# Side-chain substitutions in a nanobody against Axin interactor, dorsalization-associated protein

One phenylalanine on a strand of Axin interactor, dorsalization-associated protein offers a binder two things at once: a ring to pack against and a backbone to pair with. The nanobody studied here uses both.

Target sequence: MTLLTIRIEKIGLKDAGQCIDPYITVSVKDLNGIDLTPVQDTPVASRKEDTYVHFNVDIEIQKHVEKLTKGAAIFFEFKHYKPKKRFTSTKWFAFMEMDEIKPGANCNRTVQETH

Starting nanobody: QVQLVESGGGLVQAGGSLRLSCAVSGRTSSIRVVGWFRQAPGKEREFVATILWRIYVPLYADSVKGRFTISRDTAKNMVFLQMNSLKIEDTALYYCAVTESTGFIDLEDESDYDYWGQGTQVTVSS

A model of the two together, with the target as the first chain:
Amino acid sequence: MTLLTIRIEKIGLKDAGQCIDPYITVSVKDLNGIDLTPVQDTPVASRKEDTYVHFNVDIEIQKHVEKLTKGAAIFFEFKHYKPKKRFTSTKWFAFMEMDEIKPGANCNRTVQETH
Amino acid sequence: QVQLVESGGGLVQAGGSLRLSCAVSGRTSSIRVVGWFRQAPGKEREFVATILWRIYVPLYADSVKGRFTISRDTAKNMVFLQMNSLKIEDTALYYCAVTESTGFIDLEDESDYDYWGQGTQVTVSS
């Protein structure tokens, strides 16, 4: 039985340095958009640059890969505080389908694939 | 290359319904997200609705939530927008758009979408 660990090193985003209290919500969803695992939040990132937010965290998916339904995907929601709306919500979004995941490495793909 | 062709626009009375269609052709294997945007005269183009291509995860603008429904048929390479309870404020040129991006994207930001159709006009009269 295999557990998947995802390493989130840094996220490259336009105007990343302007984000307030940024964190990533990680979820696993089936083809109908229903959560298969408990939703997990990263700590709030403390290091920001103009176009990068650094997390350097590991997230362990709370279900063995063999027990995930076919077509499941991992979702990453970048959330930050929006002063004009006075609440925290998703600004940027990424996802990885389970059939895209390659063995042997932390999943840094959410950081690097746009470049 | 991906090509998008919208259809189904027209003139409708307030409170009425229309269904927009978007035919997607070309290199469709890399499409990840599809969506609808609209532009009223004198205004910037604004987000309406988006959905993931292979997973049913829709997102709607607050102004259309409960009235509009986005869907797609990946076997037919079609995207749809069912518009109910239409208001005069819904009058606009409606665009279909897709992105192939695998990184973080703002689903509501038009600059994150790679391919666009020519638009279909929706006019809601009183």

Numbering runs sequentially along each chain and follows no antibody convention. All structures and binding effects here are computed, and only experiments could confirm them.

That phenylalanine is target Phe93. In the binder's third complementarity-determining loop, CDR3, Ile105 pairs with its backbone, Leu107 rests against it, and Phe104 fills a neighboring hydrophobic pocket. CDR2 covers target Leu31, Phe75 and Phe95, while binder Arg32 and Arg54 form salt bridges with target Glu100 and Glu97, respectively. Each candidate is made from the best design so far and compared with it.

## Threonine 102 to serine and isoleucine 105 to phenylalanine

The predicted effect is negative. Neither residue at 102 makes a steady contact. Phe105 keeps the backbone pairing and adds packing on target Phe93, but binder Phe104 loses target Leu13 and Phe78, and binder Arg32 loses its hydrogen bond to target Phe95. The added ring may unsettle its neighbors, although the two substitutions cannot be separated.

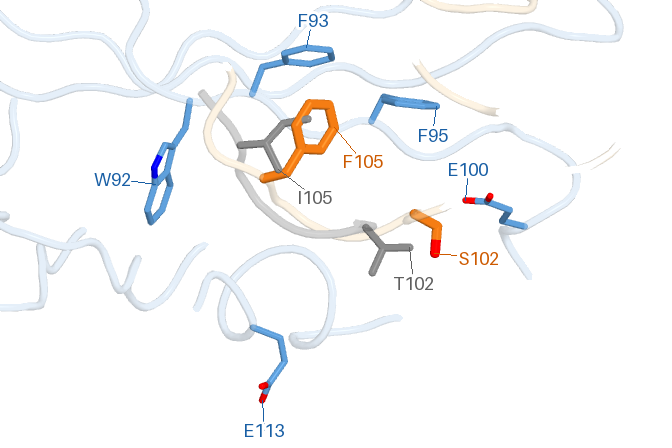
Threonine 102 to serine and isoleucine 105 to phenylalanine, with old side chains gray, new ones orange, and target residues including Trp92, Phe93 and Phe95 blue. Throughout, dashed lines are the polar contacts of just the one model drawn; the discussion ignores those that don't recur across predictions.

## Leucine 107 to threonine

Predicted affinity is lower. Leucine simply packs against target Phe93, whereas threonine also hydrogen-bonds to its backbone and reaches Phe95. The binder shifts, however, and despite new salt bridges elsewhere, its Arg32 leaves target Phe95 and its Tyr56 stops packing on target Asn32. Extra polar contacts need not compensate for a rearrangement.

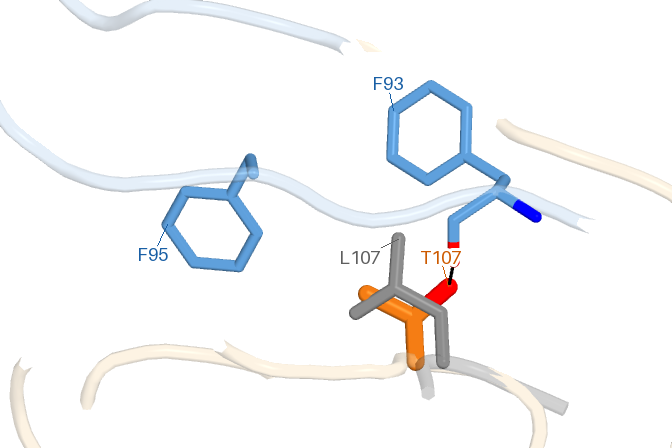
Leucine 107 to threonine beside target Phe93 and Phe95, with the old binder laid onto the new pose.

## Leucine 52 to tyrosine

Predicted affinity is about the same. Leucine touches target Phe75, Phe93 and Phe95, and tyrosine keeps Phe75 and Phe95. The larger side chain finds no new partner, and the starting design stays in place.

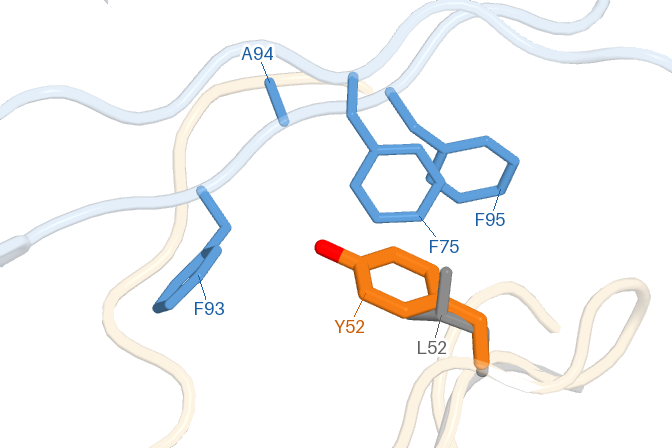
Leucine 52 to tyrosine near target Phe75, Phe93 and Phe95.

## Phenylalanine 104 to tryptophan

This substitution has a positive predicted effect and is carried forward. Like phenylalanine, tryptophan sits among target Ile11, Leu13, Phe76, Phe78, Trp92, Phe93 and Ala94. It gives up Ile24 but reaches Glu77 and Gln112, and its backbone hydrogen-bonds to the latter. The broader indole ring probably fills this largely nonpolar pocket more completely.

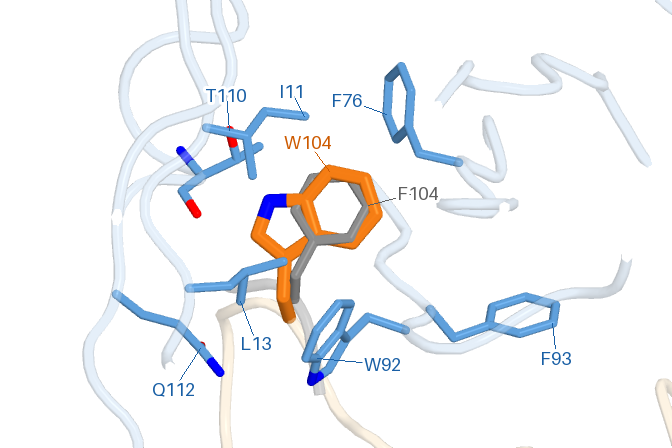
Phenylalanine 104 to tryptophan among target Ile11, Leu13, Phe76, Trp92 and Gln112.

## Tryptophan 104 to leucine

Predicted affinity is lower, so Trp104 stays. Of the target's pocket residues, leucine reaches only Leu13 and Trp92. The pose shifts, bringing binder Val33 and Thr50 onto target Phe93. Hydrophobic character alone seems insufficient where a large, flat ring can fit.

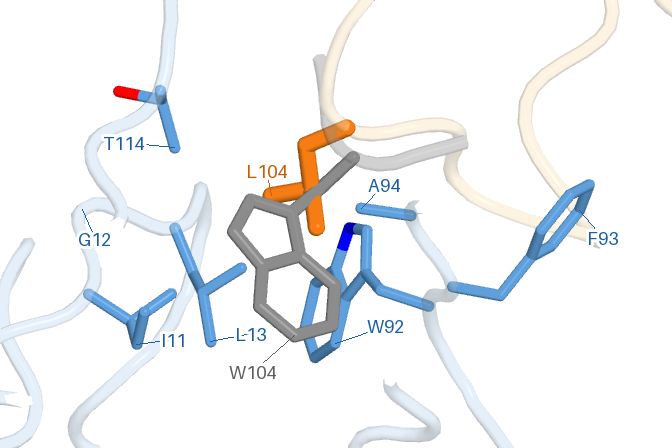
Tryptophan 104 to leucine near target Ile11, Leu13, Trp92 and Phe93.

## Leucine 52 to proline and isoleucine 105 to leucine

Together these give higher predicted affinity, and both join the best design so far. Pro52 keeps its predecessor's contacts with target Phe75 and Phe95. Leu105 retains the backbone pairing with target Phe93 and adds packing against it. Binder Val33 and Thr50 also settle onto that residue, although Trp104 loses its bond to target Gln112. A closer fit over the aromatic surface is plausible, but neither substitution can be credited alone.

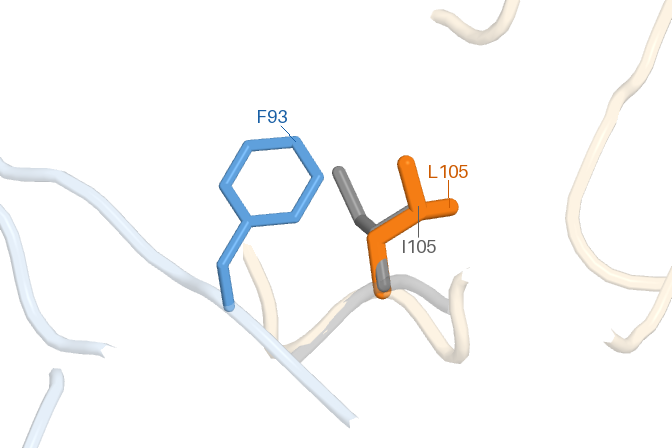
Isoleucine 105 to leucine beside target Phe93.

## Aspartate 106 to glutamine

The predicted effect is neutral, and aspartate is retained. Its salt bridge with target Lys91 and hydrogen bond to Trp92 give way to simple packing against both. The charge pair may contribute little overall, as often happens when water competes for the partners.

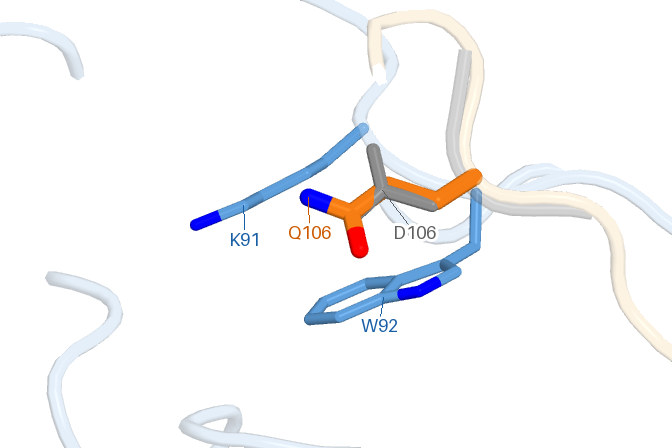
Aspartate 106 to glutamine beside target Lys91 and Trp92.

## Leucine 105 to tryptophan

Here the predicted effect is negative. Tryptophan preserves leucine's contacts with target Phe93 and extends to Ala94 and Phe95. Meanwhile, binder Val33 and Thr50 come away from Phe93, and binder Asp62 loses a salt bridge with target Lys82. The bulky ring appears to gain its contacts at the expense of other residues.

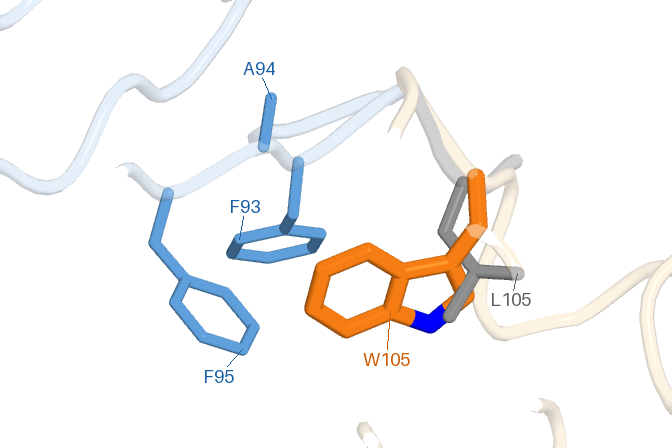
Leucine 105 to tryptophan against target Phe93, Ala94 and Phe95.

## Tyrosine 56 to isoleucine

Predicted affinity hardly moves. Isoleucine loses tyrosine's backbone hydrogen bond with target Gly33 but keeps the one with Leu31, along with packing on Asn32. The aromatic ring seems dispensable.

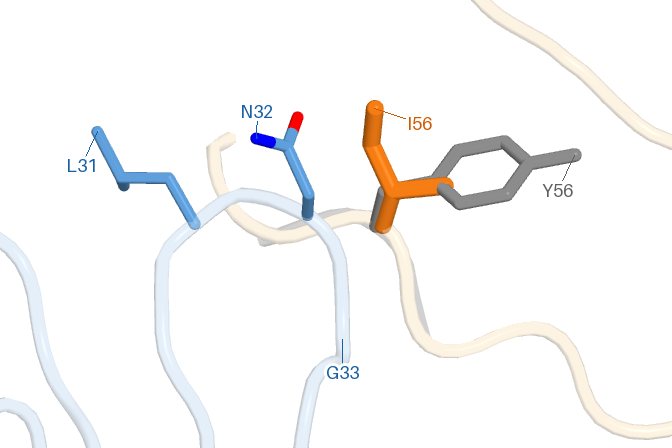
Tyrosine 56 to isoleucine beside target Leu31, Asn32 and Gly33.

## Tyrosine 56 to serine

Again the predicted effect is neutral, and Tyr56 remains. Serine also loses the bond to target Gly33 while holding Leu31 and Asn32. Since aromatic, branched and small polar residues fare alike, this position probably works mainly through its backbone.

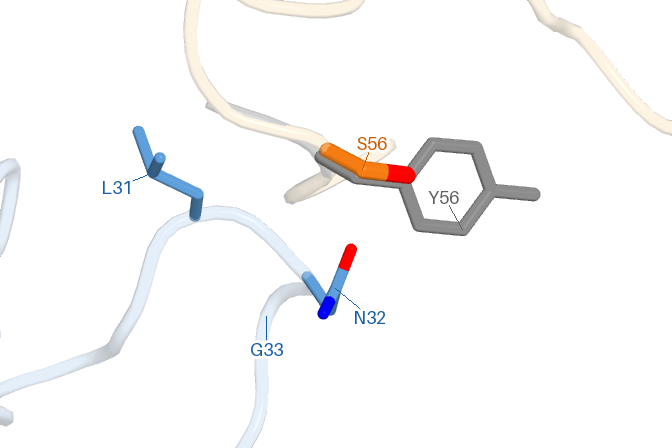
Tyrosine 56 to serine beside target Leu31, Asn32 and Gly33.

## Threonine 102 to glutamate and leucine 105 to proline

Predicted affinity is far lower. Thr102 only grazes target Arg109, and glutamate finds no steady partner. Pro105 loses leucine's backbone pairing with target Phe93 and scarcely reaches it, while binder Arg32 and Trp104 also shed contacts. Proline has no amide hydrogen to donate and restricts the backbone, which makes it the likelier cause, though glutamate may contribute.

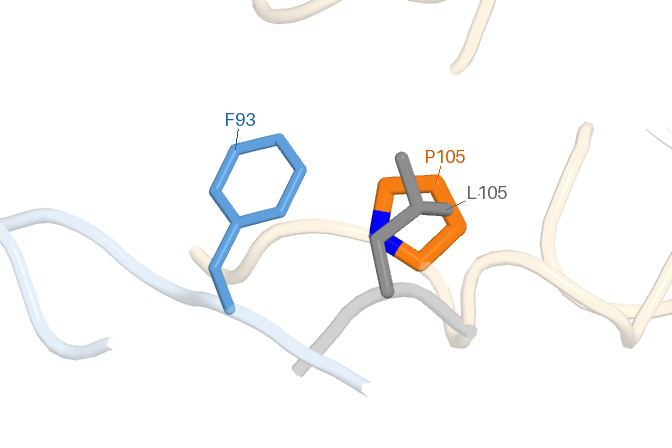
Leucine 105 to proline beside target Phe93.

## Isoleucine 55 to asparagine

This candidate leaves predicted affinity essentially unchanged and is not adopted. Isoleucine lies against target Leu31, Ala73 and Phe95. Asparagine instead touches Phe75 and hydrogen-bonds to the backbone of Gly71, so a polar gain may offset the lost nonpolar packing.

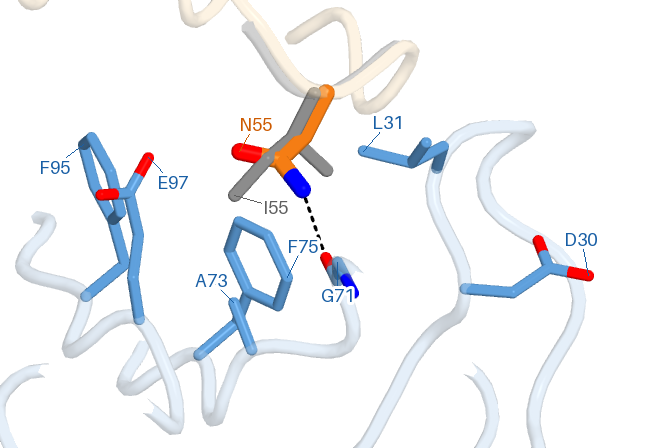
Isoleucine 55 to asparagine near target Leu31, Gly71, Ala73 and Phe75.

## Isoleucine 55 to tyrosine

The predicted effect is positive, and Tyr55 is carried forward. Tyrosine keeps all of isoleucine's partners, adds target Asp30, Gly71, Phe75 and Glu97, and hydrogen-bonds to the Gly71 backbone. A ring tipped with a hydroxyl seems to combine what isoleucine and asparagine offer separately: broad packing and a polar anchor.

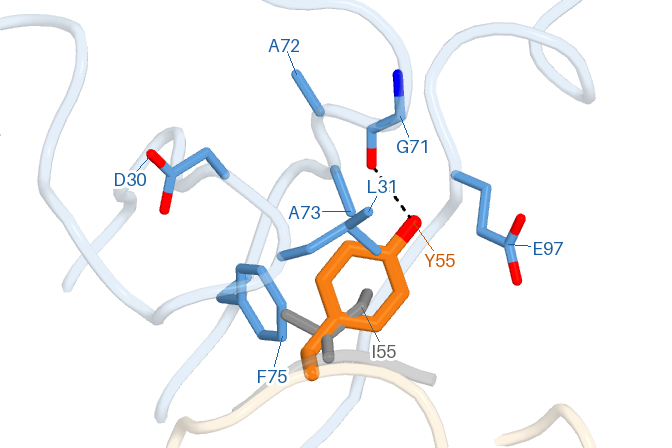
Isoleucine 55 to tyrosine among target Asp30, Leu31, Gly71, Phe75 and Glu97.

## Aspartate 106 to glycine

Little changes in predicted affinity, and Asp106 stays. Glycine gives up the salt bridge with target Lys91 and the packing on Trp92, merely brushing both. Together with the glutamine result, this suggests that the side chain matters little.

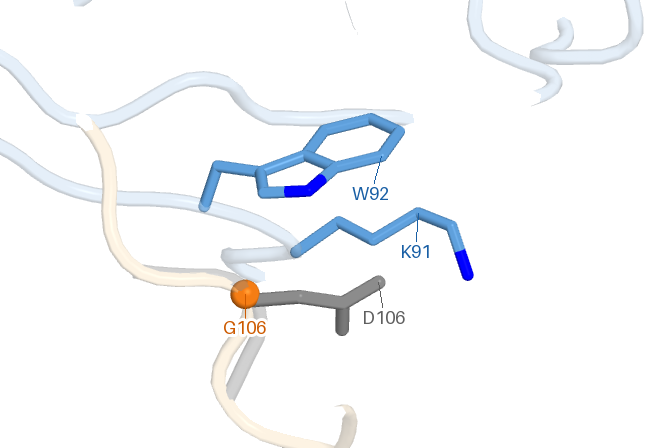
Aspartate 106 to glycine beside target Lys91 and Trp92.

## Proline 52 to valine and tyrosine 55 to asparagine

This pair has lower predicted affinity. Valine keeps proline's contacts with target Phe93 and Phe95 and adds Phe75. Asn55 hydrogen-bonds to the target backbone at Asp30, Gly33 and Gly71 but packs only against Phe75, and binder Tyr56 loses its bond to target Leu31. Removing the tyrosine ring is a plausible cause, though valine's share is unknown.

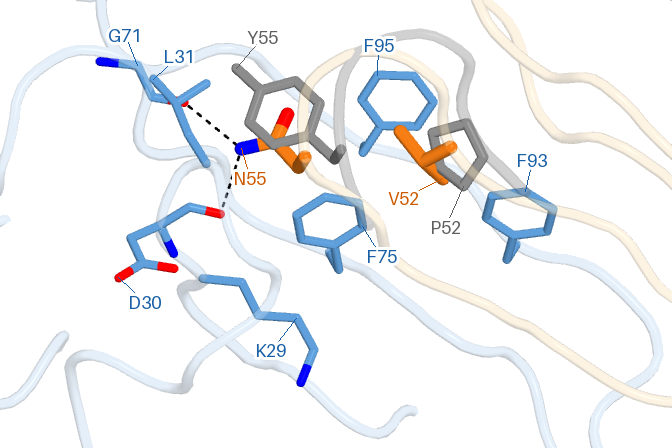
Proline 52 to valine and tyrosine 55 to asparagine near target Asp30, Gly71, Phe75, Phe93 and Phe95.

## Leucine 105 to alanine and leucine 107 to phenylalanine

The combined predicted effect is negative. Ala105 preserves the backbone pairing with target Phe93. In the best design so far, Leu107 rests on target Thr90 and pairs with the backbone of Lys91, and phenylalanine trades both for packing on Phe93. The cost could come from that trade, from the smaller side chain at 105, or from both.

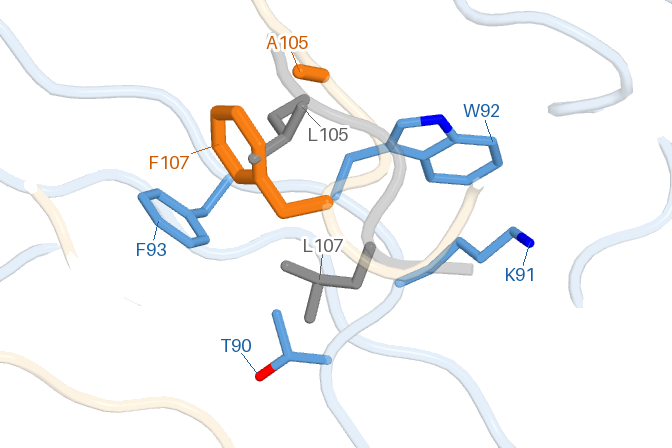
Leucine 105 to alanine and leucine 107 to phenylalanine along target Thr90, Lys91, Trp92 and Phe93.

## Aspartate 109 to arginine

Predicted affinity stays about level, and the substitution is not kept. Aspartate has no steady partner, whereas arginine reaches target Lys14. This brings two positive charges together, so repulsion may cancel any benefit from packing.

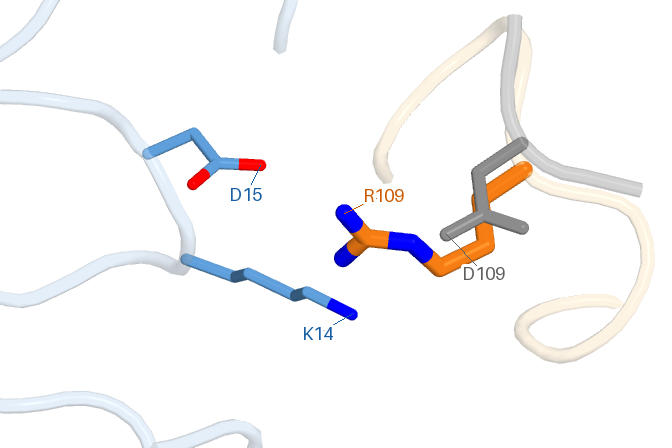
Aspartate 109 to arginine near target Lys14 and Asp15.

## Arginine 32 to lysine and tyrosine 55 to aspartate

The predicted effect is strongly negative. Beforehand, Arg32 packs against target Phe95 and hydrogen-bonds to its backbone, while Tyr55 spans the patch around target Gly71. Afterward, the binder cannot be placed reliably, so no new contacts can explain the result. Aspartate might be repelled by target Asp30 and Glu97, and lysine lacks arginine's flat hydrogen-bonding group, but both explanations are conjecture.

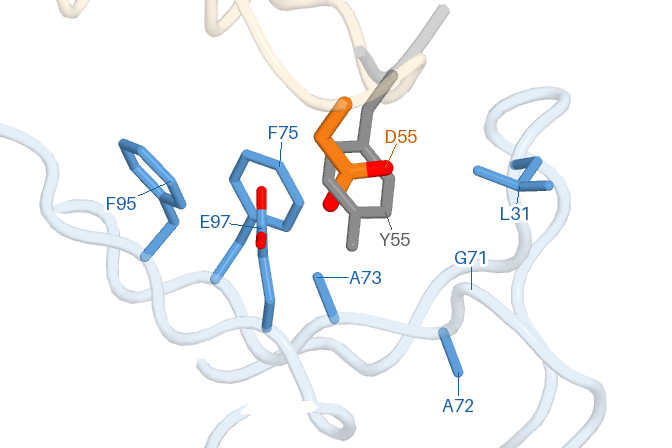
Tyrosine 55 to aspartate with target Leu31, Gly71, Phe75, Phe95 and Glu97.

## The resulting design

The best design overall carries leucine 52 to proline, isoleucine 55 to tyrosine, phenylalanine 104 to tryptophan and isoleucine 105 to leucine. Its predicted affinity is far higher than the starting nanobody's, and its interface is modelled with confidence.

Final nanobody: QVQLVESGGGLVQAGGSLRLSCAVSGRTSSIRVVGWFRQAPGKEREFVATIPWRYYVPLYADSVKGRFTISRDTAKNMVFLQMNSLKIEDTALYYCAVTESTGWLDLEDESDYDYWGQGTQVTVSS

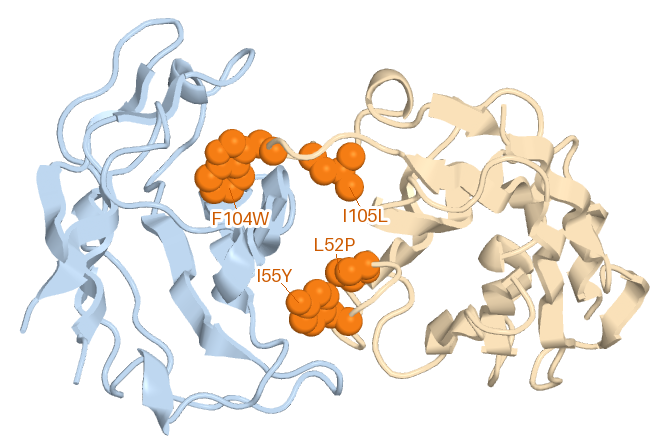
The whole complex, with the target pale blue, the binder pale orange and the substituted side chains as orange spheres.

## What this target wants from a binder

The predictions favor two aromatic anchors on the binder: tryptophan at 104 to fill the hydrophobic pocket, and tyrosine at 55 to pack broadly while bonding to target Gly71. They also favor a medium-sized aliphatic residue at 105 whose backbone pairs with target Phe93, here leucine accompanied by proline at 52. Binder Leu107 and Arg32 are worth preserving, although the evidence for arginine comes from a paired substitution. Positions 56, 106 and 109 tolerate the replacements tried.

The predictions disfavor leucine at 104, tryptophan at 105 and threonine at 107. The largest predicted losses come with the pairs containing proline at 105 or aspartate at 55. Across the site, a new contact seems most useful when it leaves the existing anchors and backbone pairing intact.